# Mutating an antibody Fv against a Paenibacillus DUF2577 protein

The target was a DUF2577 domain-containing protein from Paenibacillus.

Target sequence: MIDVIKRVSIAAVDSTNPVTIAYGTVTSTSPFEVLVDQRFTLPEEVLVIPEYASKLNLVNGDKILMLRVQGGQNFVVLDRLVNP

Starting Fv, numbered sequentially along each chain: VH: EVQLVESGGGLVQPGGSLKLSCAASGFTFSDYYINWVRQAPGKGLEWVARINKKSKNYDTYYADSVKDRFTISRDDSKNTAYLQMNNLKTEDTAVYYCARSDQRLQLNFHYWGQGTLVTVSS VL: QTVVTQEPSLTVSPGGTVTLTCGSSTGAVDDFHFPNWVQQKPGQAPRGLIGSFNKRISGTPARFSGSLLGGKAALTLSGVQPEDEAEYYCLLFYGRFRVFGGGTKLTVL

Structure prediction before any mutation:
């Protein structure tokens, strides 16, 4: 049945952790740590901070936008959120 | 071939000090974090400390059980990490492993040394 | 005080299938804990098998697979071999901290 093949194919793609938007709250600046979903503190090892983001002067409590890279092991810090 | 070789273990009395070394080869040492993990005899693994790579300012982090007594350091010119252990206690008796982790790769502890035994006993 | 919990021991027959689990005292285990699985054979140094809950490390046999199951990290061995007799540790990340589970001793009989 085509419906079964479609469901299995979608599940296979989802298991690869496709790229997504992630939202976080800065909880430490040394080491840089980010709280996601009010449950998970991301370690600095998974946070990729480009030069422009390093100049944002992020502080504890700041809300930030990230991209979770496919595979789920890296989070690119994009910017501080406006009106989070 | 990636290799990590620990040395400097031995017998020491409570309150004493000891400095461990982790000599690395087969990779660009300055690009990697180094961790110390210990295993008490017949017990499980316990993370002890981490030192970040050069591009992360060599920042250091410790488990609460060793904070303020242990100091992790590294000398990239010698491809060597160190663990200075002060005010040693009997519960610090363990085999001490160094392990490599890396931000550019998976969050994994793939490569471990063979360990060096530290015995803290009267 | 964060505790990571594993079965103390499991037994499996050669060729069988076994699943080891890894739970957290802080709640459900998710891929944001980046679960790792580490193997230690008797008298040997540990080695990494799985990172980021399901990412097989280079050199890890295909019979090892990682997953998230029922709010826990899971390591499944399919077609277990006698050389798989070892202690298996899970490792969870909590920000800057790394917490190992107590380990599961796998006996192959």
């Amino acid at each position: 049945m085509i419906d079964v093949i479609k469901r299995v194919s979608i599940a296979a793609v989802d298991s690869t952790n496709p790229v997504t938007i992630a939202y976080g709250t800065v909880t430490s600046t040394s080491p840089f740590e980010v709280l996601v979903d009010q449950r998970f503190t991301l370690p600095e090892e998974v946070l990729v901070i480009p030069e422009y983001a390093s100049k944002l002067n992020l502080v504890n409590g700041d809300k930030i936008l990230m991209l979770r890279v496919q595979g789920g092991q890296n989070f690119v810090v994009l910017d501080r959120l406006v009106n989070p | 071939e990636v290799q990590l070789v620990e040395s400097g273990g031995g017998l020491v009395q409570p309150g004493g000090s000891l400095k461990l070394s982790c000599a690395a080869s087969g990779f660009t040492f300055s690009d990697y974090y180094i961790n110390w993990v210990r295993q008490a005899p017949g017990k499980g693994l316990e993370w002890v400390a981490r030192i970040n790579k050069k591009s992360k300012n060599y920042d250091t982090y410790y488990a609460d059980s060793v904070k303020d007594r242990f100091t992790i350091s590294r000398d990239d010119s010698k491809n060597t990490a160190y663990l200075q252990m002060n005010n040693l206690k009997t519960e610090d008796t363990a085999v001490y492993y160094c392990a490599r982790s890396d931000q550019r790769l998976q969050l994994n502890f793939h490569y471990w040394g063979q360990g060096t035994l530290v015995t803290v006993s009267s | 005080q964060t505790v990571v919990t594993q079965e103390p021991s499991l037994t499996v027959s050669p060729g069988g299938t076994v699943t080891l689990t890894c739970g957290s005292s802080t709640g459900a285990v998710d891929d944001f804990h980046f679960p790792n699985w580490v193997q230690q054979k008797p008298g040997q140094a540990p080695r990494g098998l799985i990172g980021s809950f399901n990412k097989r490390i280079s050199g890890t046999p295909a019979r090892f697979s990682g997953s998230l199951l029922g709010g826990k990290a899971a390591l499944t061995l399919s077609g277990v071999q006698p050389e798989d007799e070892a202690e298996y540790y899970c490792l969870l990340f909590y920000g800057r901290f790394r917490v190992f589970g107590g380990g599961t001793k796998l006996t192959v009989l």

All structures and binding changes described here were computed, and none was checked by experiment.

## Light-chain Ala28→Gln, Phe32→Trp and Gly95→Leu

With these mutations, the binder was predicted to bind far less avidly than the starting design, the initial reference. In CDR-L1, Ala28 had grazed target Arg39 and Phe40, while Phe32 nestled against target Val36, Phe40, Leu42, Arg68 and Phe75. Gly95 in CDR-L3 had shared a backbone-to-backbone hydrogen bond with target Thr41. The candidate could not be placed reliably, perhaps because larger side chains crowded these sites.

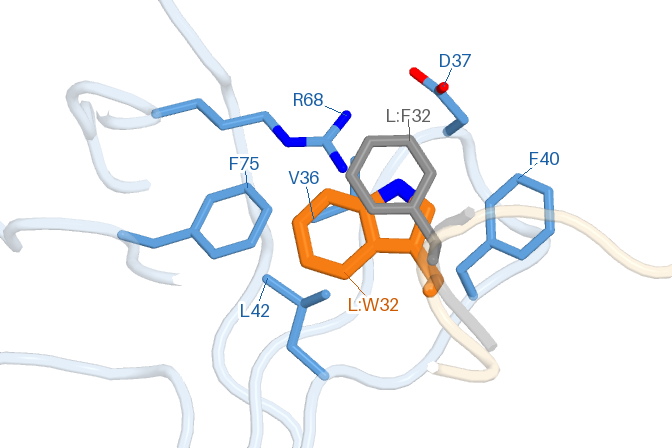
Light-chain Phe32→Trp overlaid on the reference pose, with the old side chain gray, the new one orange and target residues, including Phe40, Leu42 and Phe75, blue. Each close-up shows one of several predicted models, with close polar atoms joined by dashes; the description keeps to bonds found in a majority of the models.

## Light-chain Asp31→Ser, Gly95→Ile and Arg98→Phe

These substitutions sharply reduced predicted affinity. Asp31 in CDR-L1 had formed a salt bridge with target Arg68, and Arg98 in CDR-L3 another with target Glu45. No dependable pose emerged. Losing either charge, or putting a branched side chain at position 95, could have been responsible.

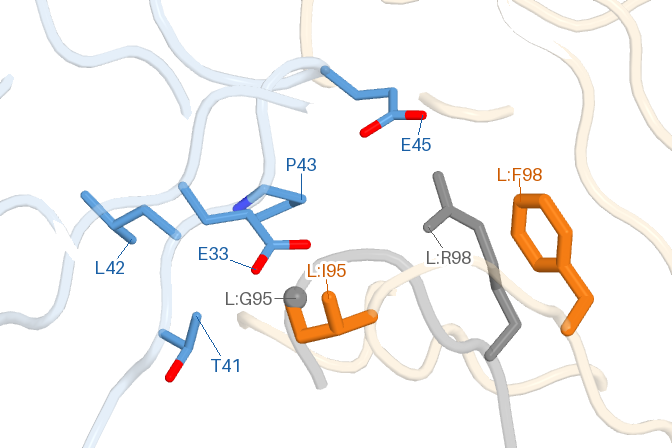
Light-chain Gly95→Ile and Arg98→Phe with target Thr41, Pro43 and Glu45.

## Light-chain Ser52→Asp and Gly95→Ala

In terms of predicted binding, this pair made the candidate inferior to the reference. Ser52 in CDR-L2 had rested against target Gln73. A new charge there, or even a methyl group beside the backbone bond to target Thr41, may have been unwelcome, but the modelled complex was too uncertain to say.

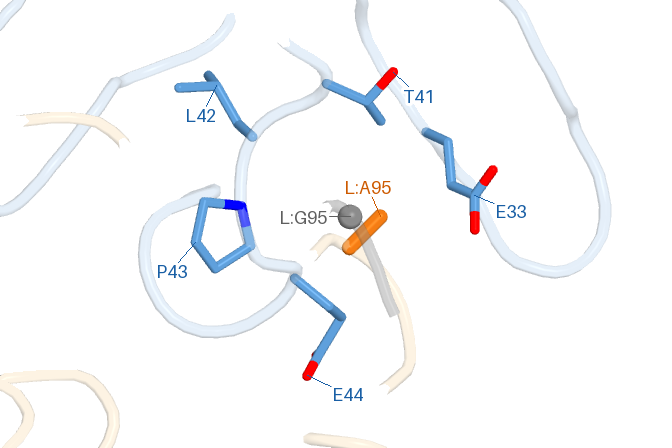
Light-chain Gly95→Ala with target Thr41, Leu42 and Pro43.

## Light-chain Ser52→Asn and Asn54→Ser

Checked in silico, these CDR-L2 mutations looked like a downgrade. Asn54 had made no consistent target contact, so suspicion fell on the longer side chain at position 52, next to target Gln73. Without a trustworthy pose, that remained an inference.

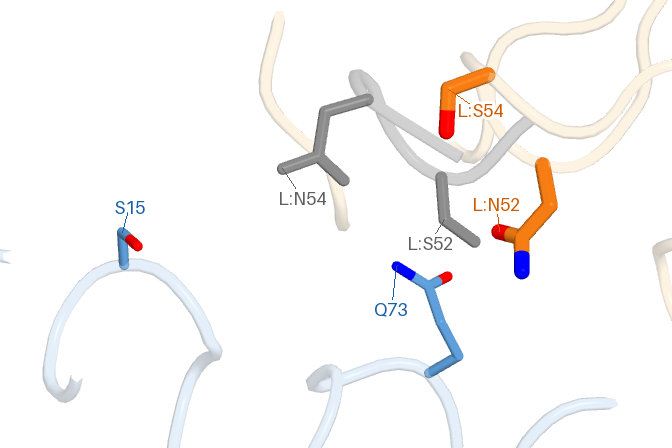
Light-chain Ser52→Asn and Asn54→Ser with target Ser15 and Gln73.

## Heavy-chain Gln106→Gly and Leu107→Val

Predicted affinity for this CDR-H3 pair was compromised. Gln106 had leaned on target Gln73, and Leu107 on target Glu45 and Val46. Shortening both plausibly gave up packing, although the new contacts could not be established.

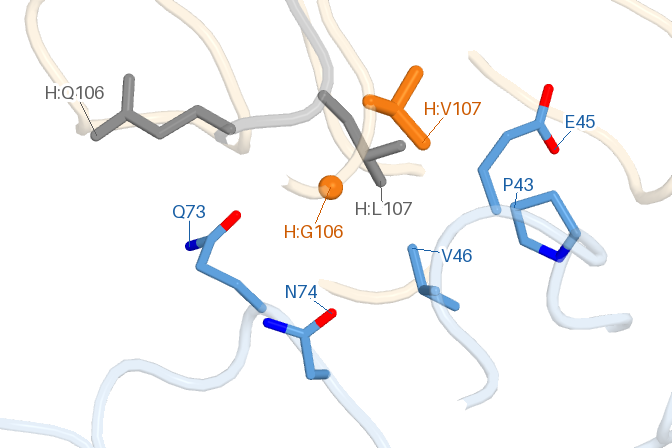
Heavy-chain Gln106→Gly and Leu107→Val with target Glu45, Val46 and Gln73.

## Heavy-chain Arg104→Gly and light-chain Phe32→Leu

With these two mutations, the binder was expected to bind more avidly, and it became the reference. Arg104 in CDR-H3 had lacked a stable contact, whereas glycine made a backbone-to-backbone hydrogen bond with target Glu45, possibly by letting the loop bend closer. Heavy-chain Lys56 also gained a salt bridge to target Glu44.

Light-chain Leu32 covered less than phenylalanine had, but kept hydrophobic contact with target Phe40 and Phe75. Because the mutations arrived together, neither could take the credit alone.

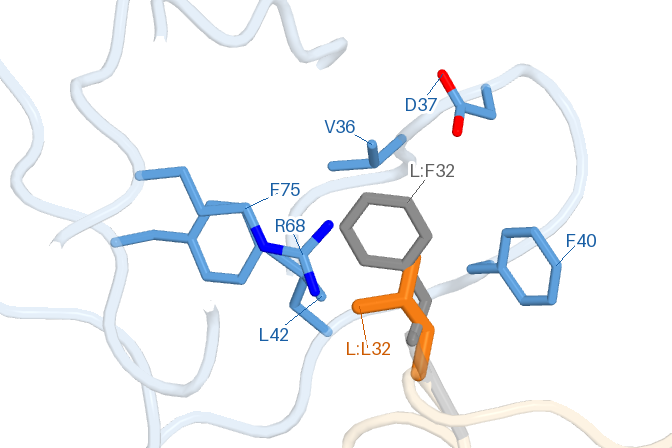
Light-chain Phe32→Leu with target Phe40, Leu42 and Phe75.

## Heavy-chain Lys56→Asn and Gly104→Arg, light-chain Leu32→Phe

These substitutions, two of them reversions, reduced predicted affinity. Heavy-chain position 56 in CDR-H2 lost its salt bridge to target Glu44. Arg104 gave up the backbone bond to target Glu45 and only brushed target Gln73 and Asn74. Light-chain Phe32 recovered its broader packing, which apparently did not make up for the lost polar contacts.

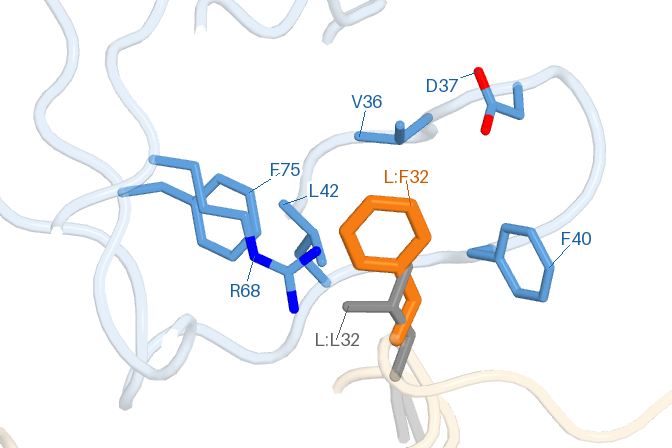
Light-chain Leu32→Phe with target Val36, Phe40, Leu42, Arg68 and Phe75.

## Light-chain Phe34→Leu and Phe93→Trp

For binding the target, this pair was computed to be far inferior to the reference. Phe34 in CDR-L1 had lain against target Pro43, Val46 and Gln73, while Phe93 in CDR-L3 skimmed target Pro43 and Glu45. The candidate found no convincing pose. Removing one ring and enlarging the other may have spoiled the fit around the proline.

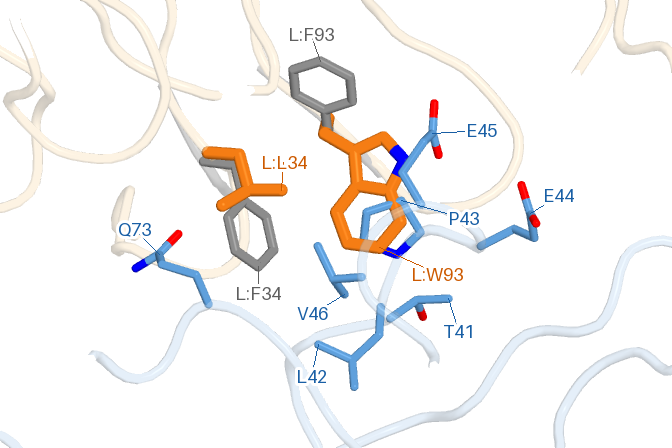
Light-chain Phe34→Leu and Phe93→Trp overlaid on the reference pose, with target Pro43, Val46 and Gln73.

## Light-chain Asp30→Val, Gly95→Leu and Arg98→Ser

In silico, this trio looked like a major downgrade. Asp30 in CDR-L1 had sat against target Phe40, and the candidate's own contacts were unresolved. Serine could not replace Arg98's salt bridge to target Glu45, and leucine may have obstructed the backbone's approach to target Thr41.

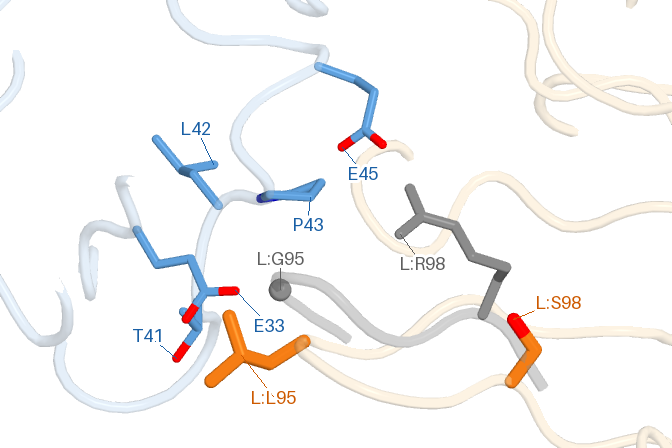
Light-chain Gly95→Leu and Arg98→Ser with target Thr41, Pro43 and Glu45.

## Heavy-chain Gln103→Tyr and light-chain Ser52→Thr

Predicted affinity for this pair was essentially unaltered, so the reference stayed. Gln103 in CDR-H3 had only grazed target Glu45 and Leu47, and tyrosine found no lasting contact. Light-chain Thr52 preserved serine's hydrogen bond and packing with target Gln73, as might be expected of another small hydroxyl side chain.

Elsewhere, heavy-chain Leu107 gained packing against target Glu45, while heavy-chain Tyr33 and Lys56 lost their hydrogen bond and salt bridge, respectively, to target Glu44. These shifts may have cancelled out.

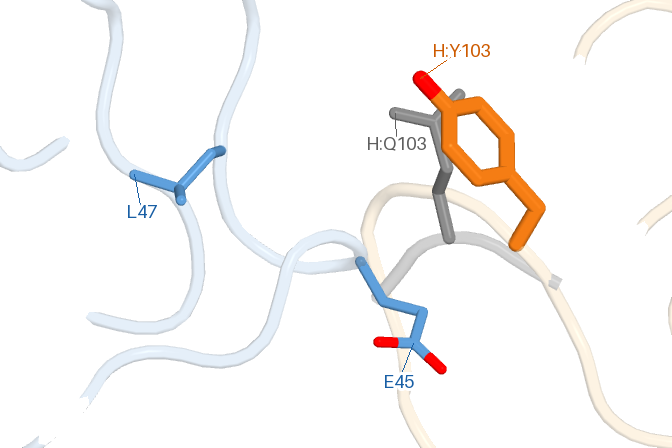
Heavy-chain Gln103→Tyr with target Glu45 and Leu47.

## Heavy-chain Gly104→Val, light-chain Asp31→Arg and Phe34→Arg

With these mutations, the binder was predicted to bind much less avidly. Its placement was unreliable, but chemistry suggested several causes. Arg31 put a positive charge where aspartate had paired with target Arg68, and Arg34 brought another to the nonpolar target residues Pro43 and Val46. Valine may also have restricted the heavy-chain backbone that had bonded to target Glu45.

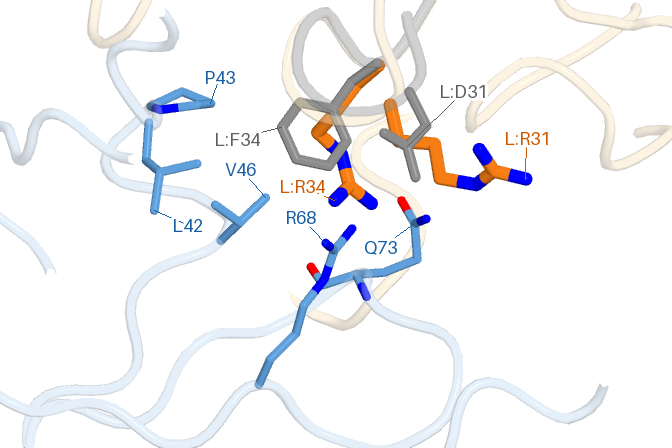
Light-chain Phe34→Arg and Asp31→Arg overlaid on the reference pose, with target Pro43, Val46 and Arg68.

## Heavy-chain Asp102→Glu and light-chain Phe34→Glu

These substitutions greatly reduced computed affinity and left no credible pose. Asp102 in CDR-H3 had scarcely reached target Glu45, and its replacement was conservative. The likelier cause was trading the light-chain ring for a carboxylate beside target Pro43 and Val46.

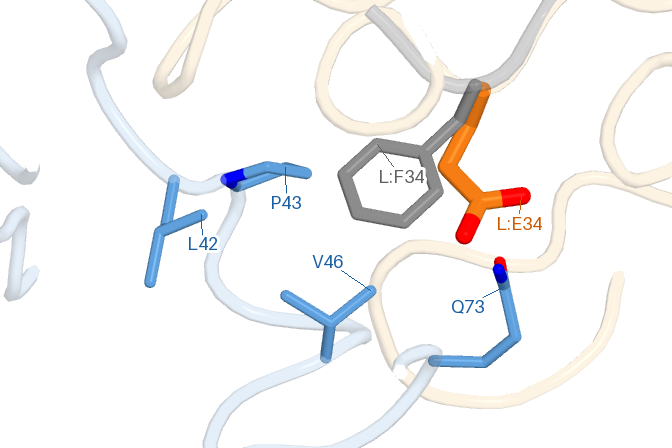
Light-chain Phe34→Glu overlaid on the reference pose, with target Leu42, Pro43, Val46 and Gln73.

## Heavy-chain Gly104→His and light-chain Gly95→Met

In modelled binding, this pair left the candidate far behind the reference. Both glycines had hydrogen-bonded to the target's backbone, Gly104 at Glu45 and Gly95 at Thr41. Bulky side chains may have prevented such close approaches, though no reliable structure was available to show it.

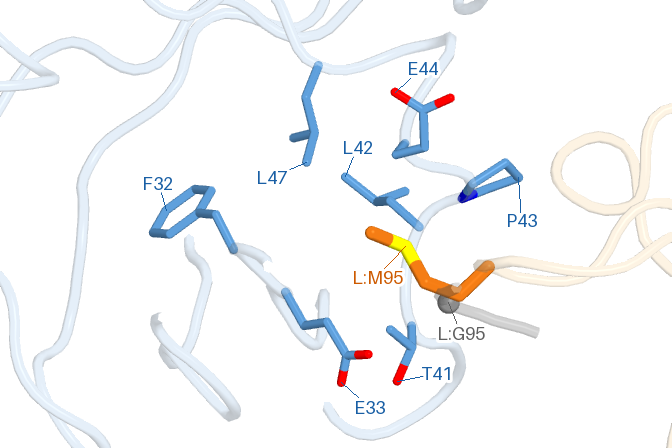
Light-chain Gly95→Met with target Glu33, Thr41, Leu42 and Pro43.

## Light-chain Phe34→Ser, Gly95→Lys and Arg96→Lys

Checked computationally, these mutations looked like a severe downgrade. Arg96 in CDR-L3 had packed against target Pro31 and Glu33, holding the latter with a salt bridge and a backbone hydrogen bond. The new pose was uncertain. Since lysine kept the charge at position 96, the lost ring at 34 and added bulk at 95 seemed stronger suspects.

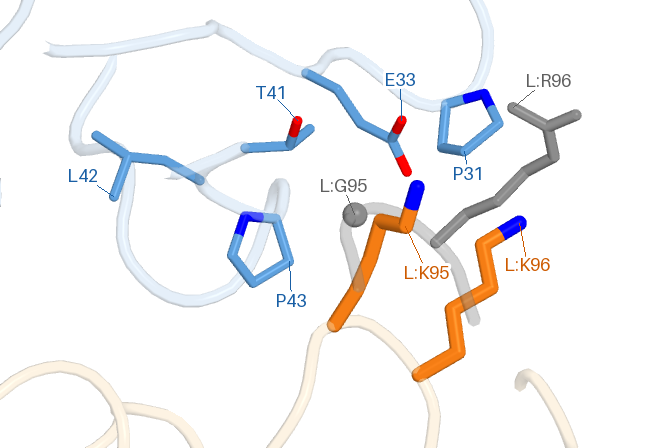
Light-chain Gly95→Lys and Arg96→Lys with target Pro31, Glu33 and Thr41.

## Heavy-chain Asn52→Ser and Ser101→Val, light-chain Asp30→Ala

Predicted affinity for this trio was greatly improved, and it became the reference. Light-chain Ala30 still touched target Phe40, whose ring may prefer a nonpolar neighbour. Heavy-chain position 52 in CDR-H2 went from hydrogen-bonding target Glu44 to merely grazing it, and position 101 in CDR-H3 had no consistent contact before or after.

Elsewhere in the heavy chain, Tyr61 gained packing against target Ser30, and Gly104 switched its backbone hydrogen bond from target Glu45 to Asn74. Heavy-chain Lys56 lost its salt bridge to target Glu44, and heavy-chain Asp59 brought a like charge near that glutamate. These mixed changes did not explain so large a gain, and no mutation was tested alone.

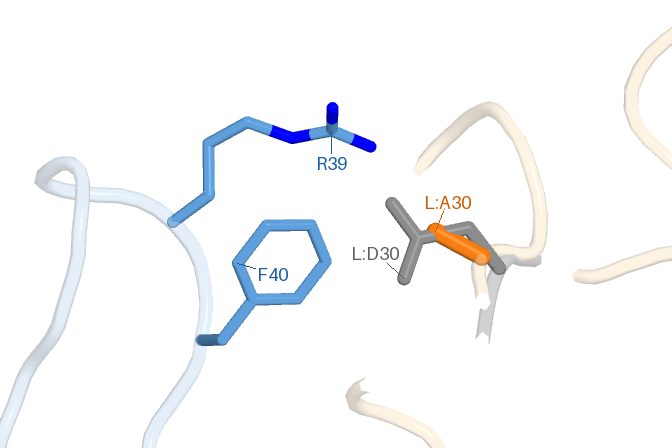
Light-chain Asp30→Ala with target Arg39 and Phe40.

## The best design and what the predictions favored

The best design carried heavy-chain Asn52→Ser, Ser101→Val and Arg104→Gly with light-chain Asp30→Ala and Phe32→Leu. It was predicted to bind far better than the start, with moderate confidence in its modelled interface.

Final sequence: VH: EVQLVESGGGLVQPGGSLKLSCAASGFTFSDYYINWVRQAPGKGLEWVARISKKSKNYDTYYADSVKDRFTISRDDSKNTAYLQMNNLKTEDTAVYYCARVDQGLQLNFHYWGQGTLVTVSS VL: QTVVTQEPSLTVSPGGTVTLTCGSSTGAVADLHFPNWVQQKPGQAPRGLIGSFNKRISGTPARFSGSLLGGKAALTLSGVQPEDEAEYYCLLFYGRFRVFGGGTKLTVL

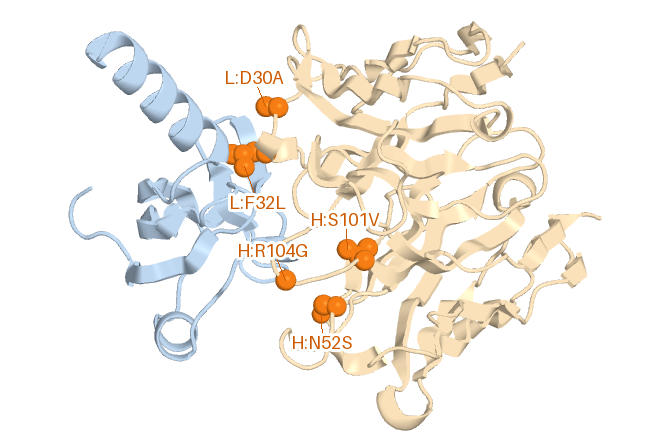
The final complex, with the target pale blue, the binder pale orange and side chains that differ from the start as orange spheres.

The predictions favored nonpolar light-chain packing: Ala30 on target Phe40, Leu32 against target Phe40, Leu42 and Phe75, and the rings of Phe34 and Phe93 around target Pro43. Complementary charges completed the site. Light-chain Asp31 paired with target Arg68, light-chain Arg96 with target Glu33, light-chain Arg98 with target Glu45, and heavy-chain Arg50 with target Glu44 and Glu45.

They also favored glycine where the binder's backbone met the target, at light-chain 95 and heavy-chain 104, along with a small hydroxyl side chain at light-chain 52 and leucine at heavy-chain 107. Because every candidate combined mutations, these preferences were inferences. The clearest things to avoid were adding any side chain at light-chain 95, replacing light-chain Phe34, and removing or reversing the charges at light-chain 31 and 98.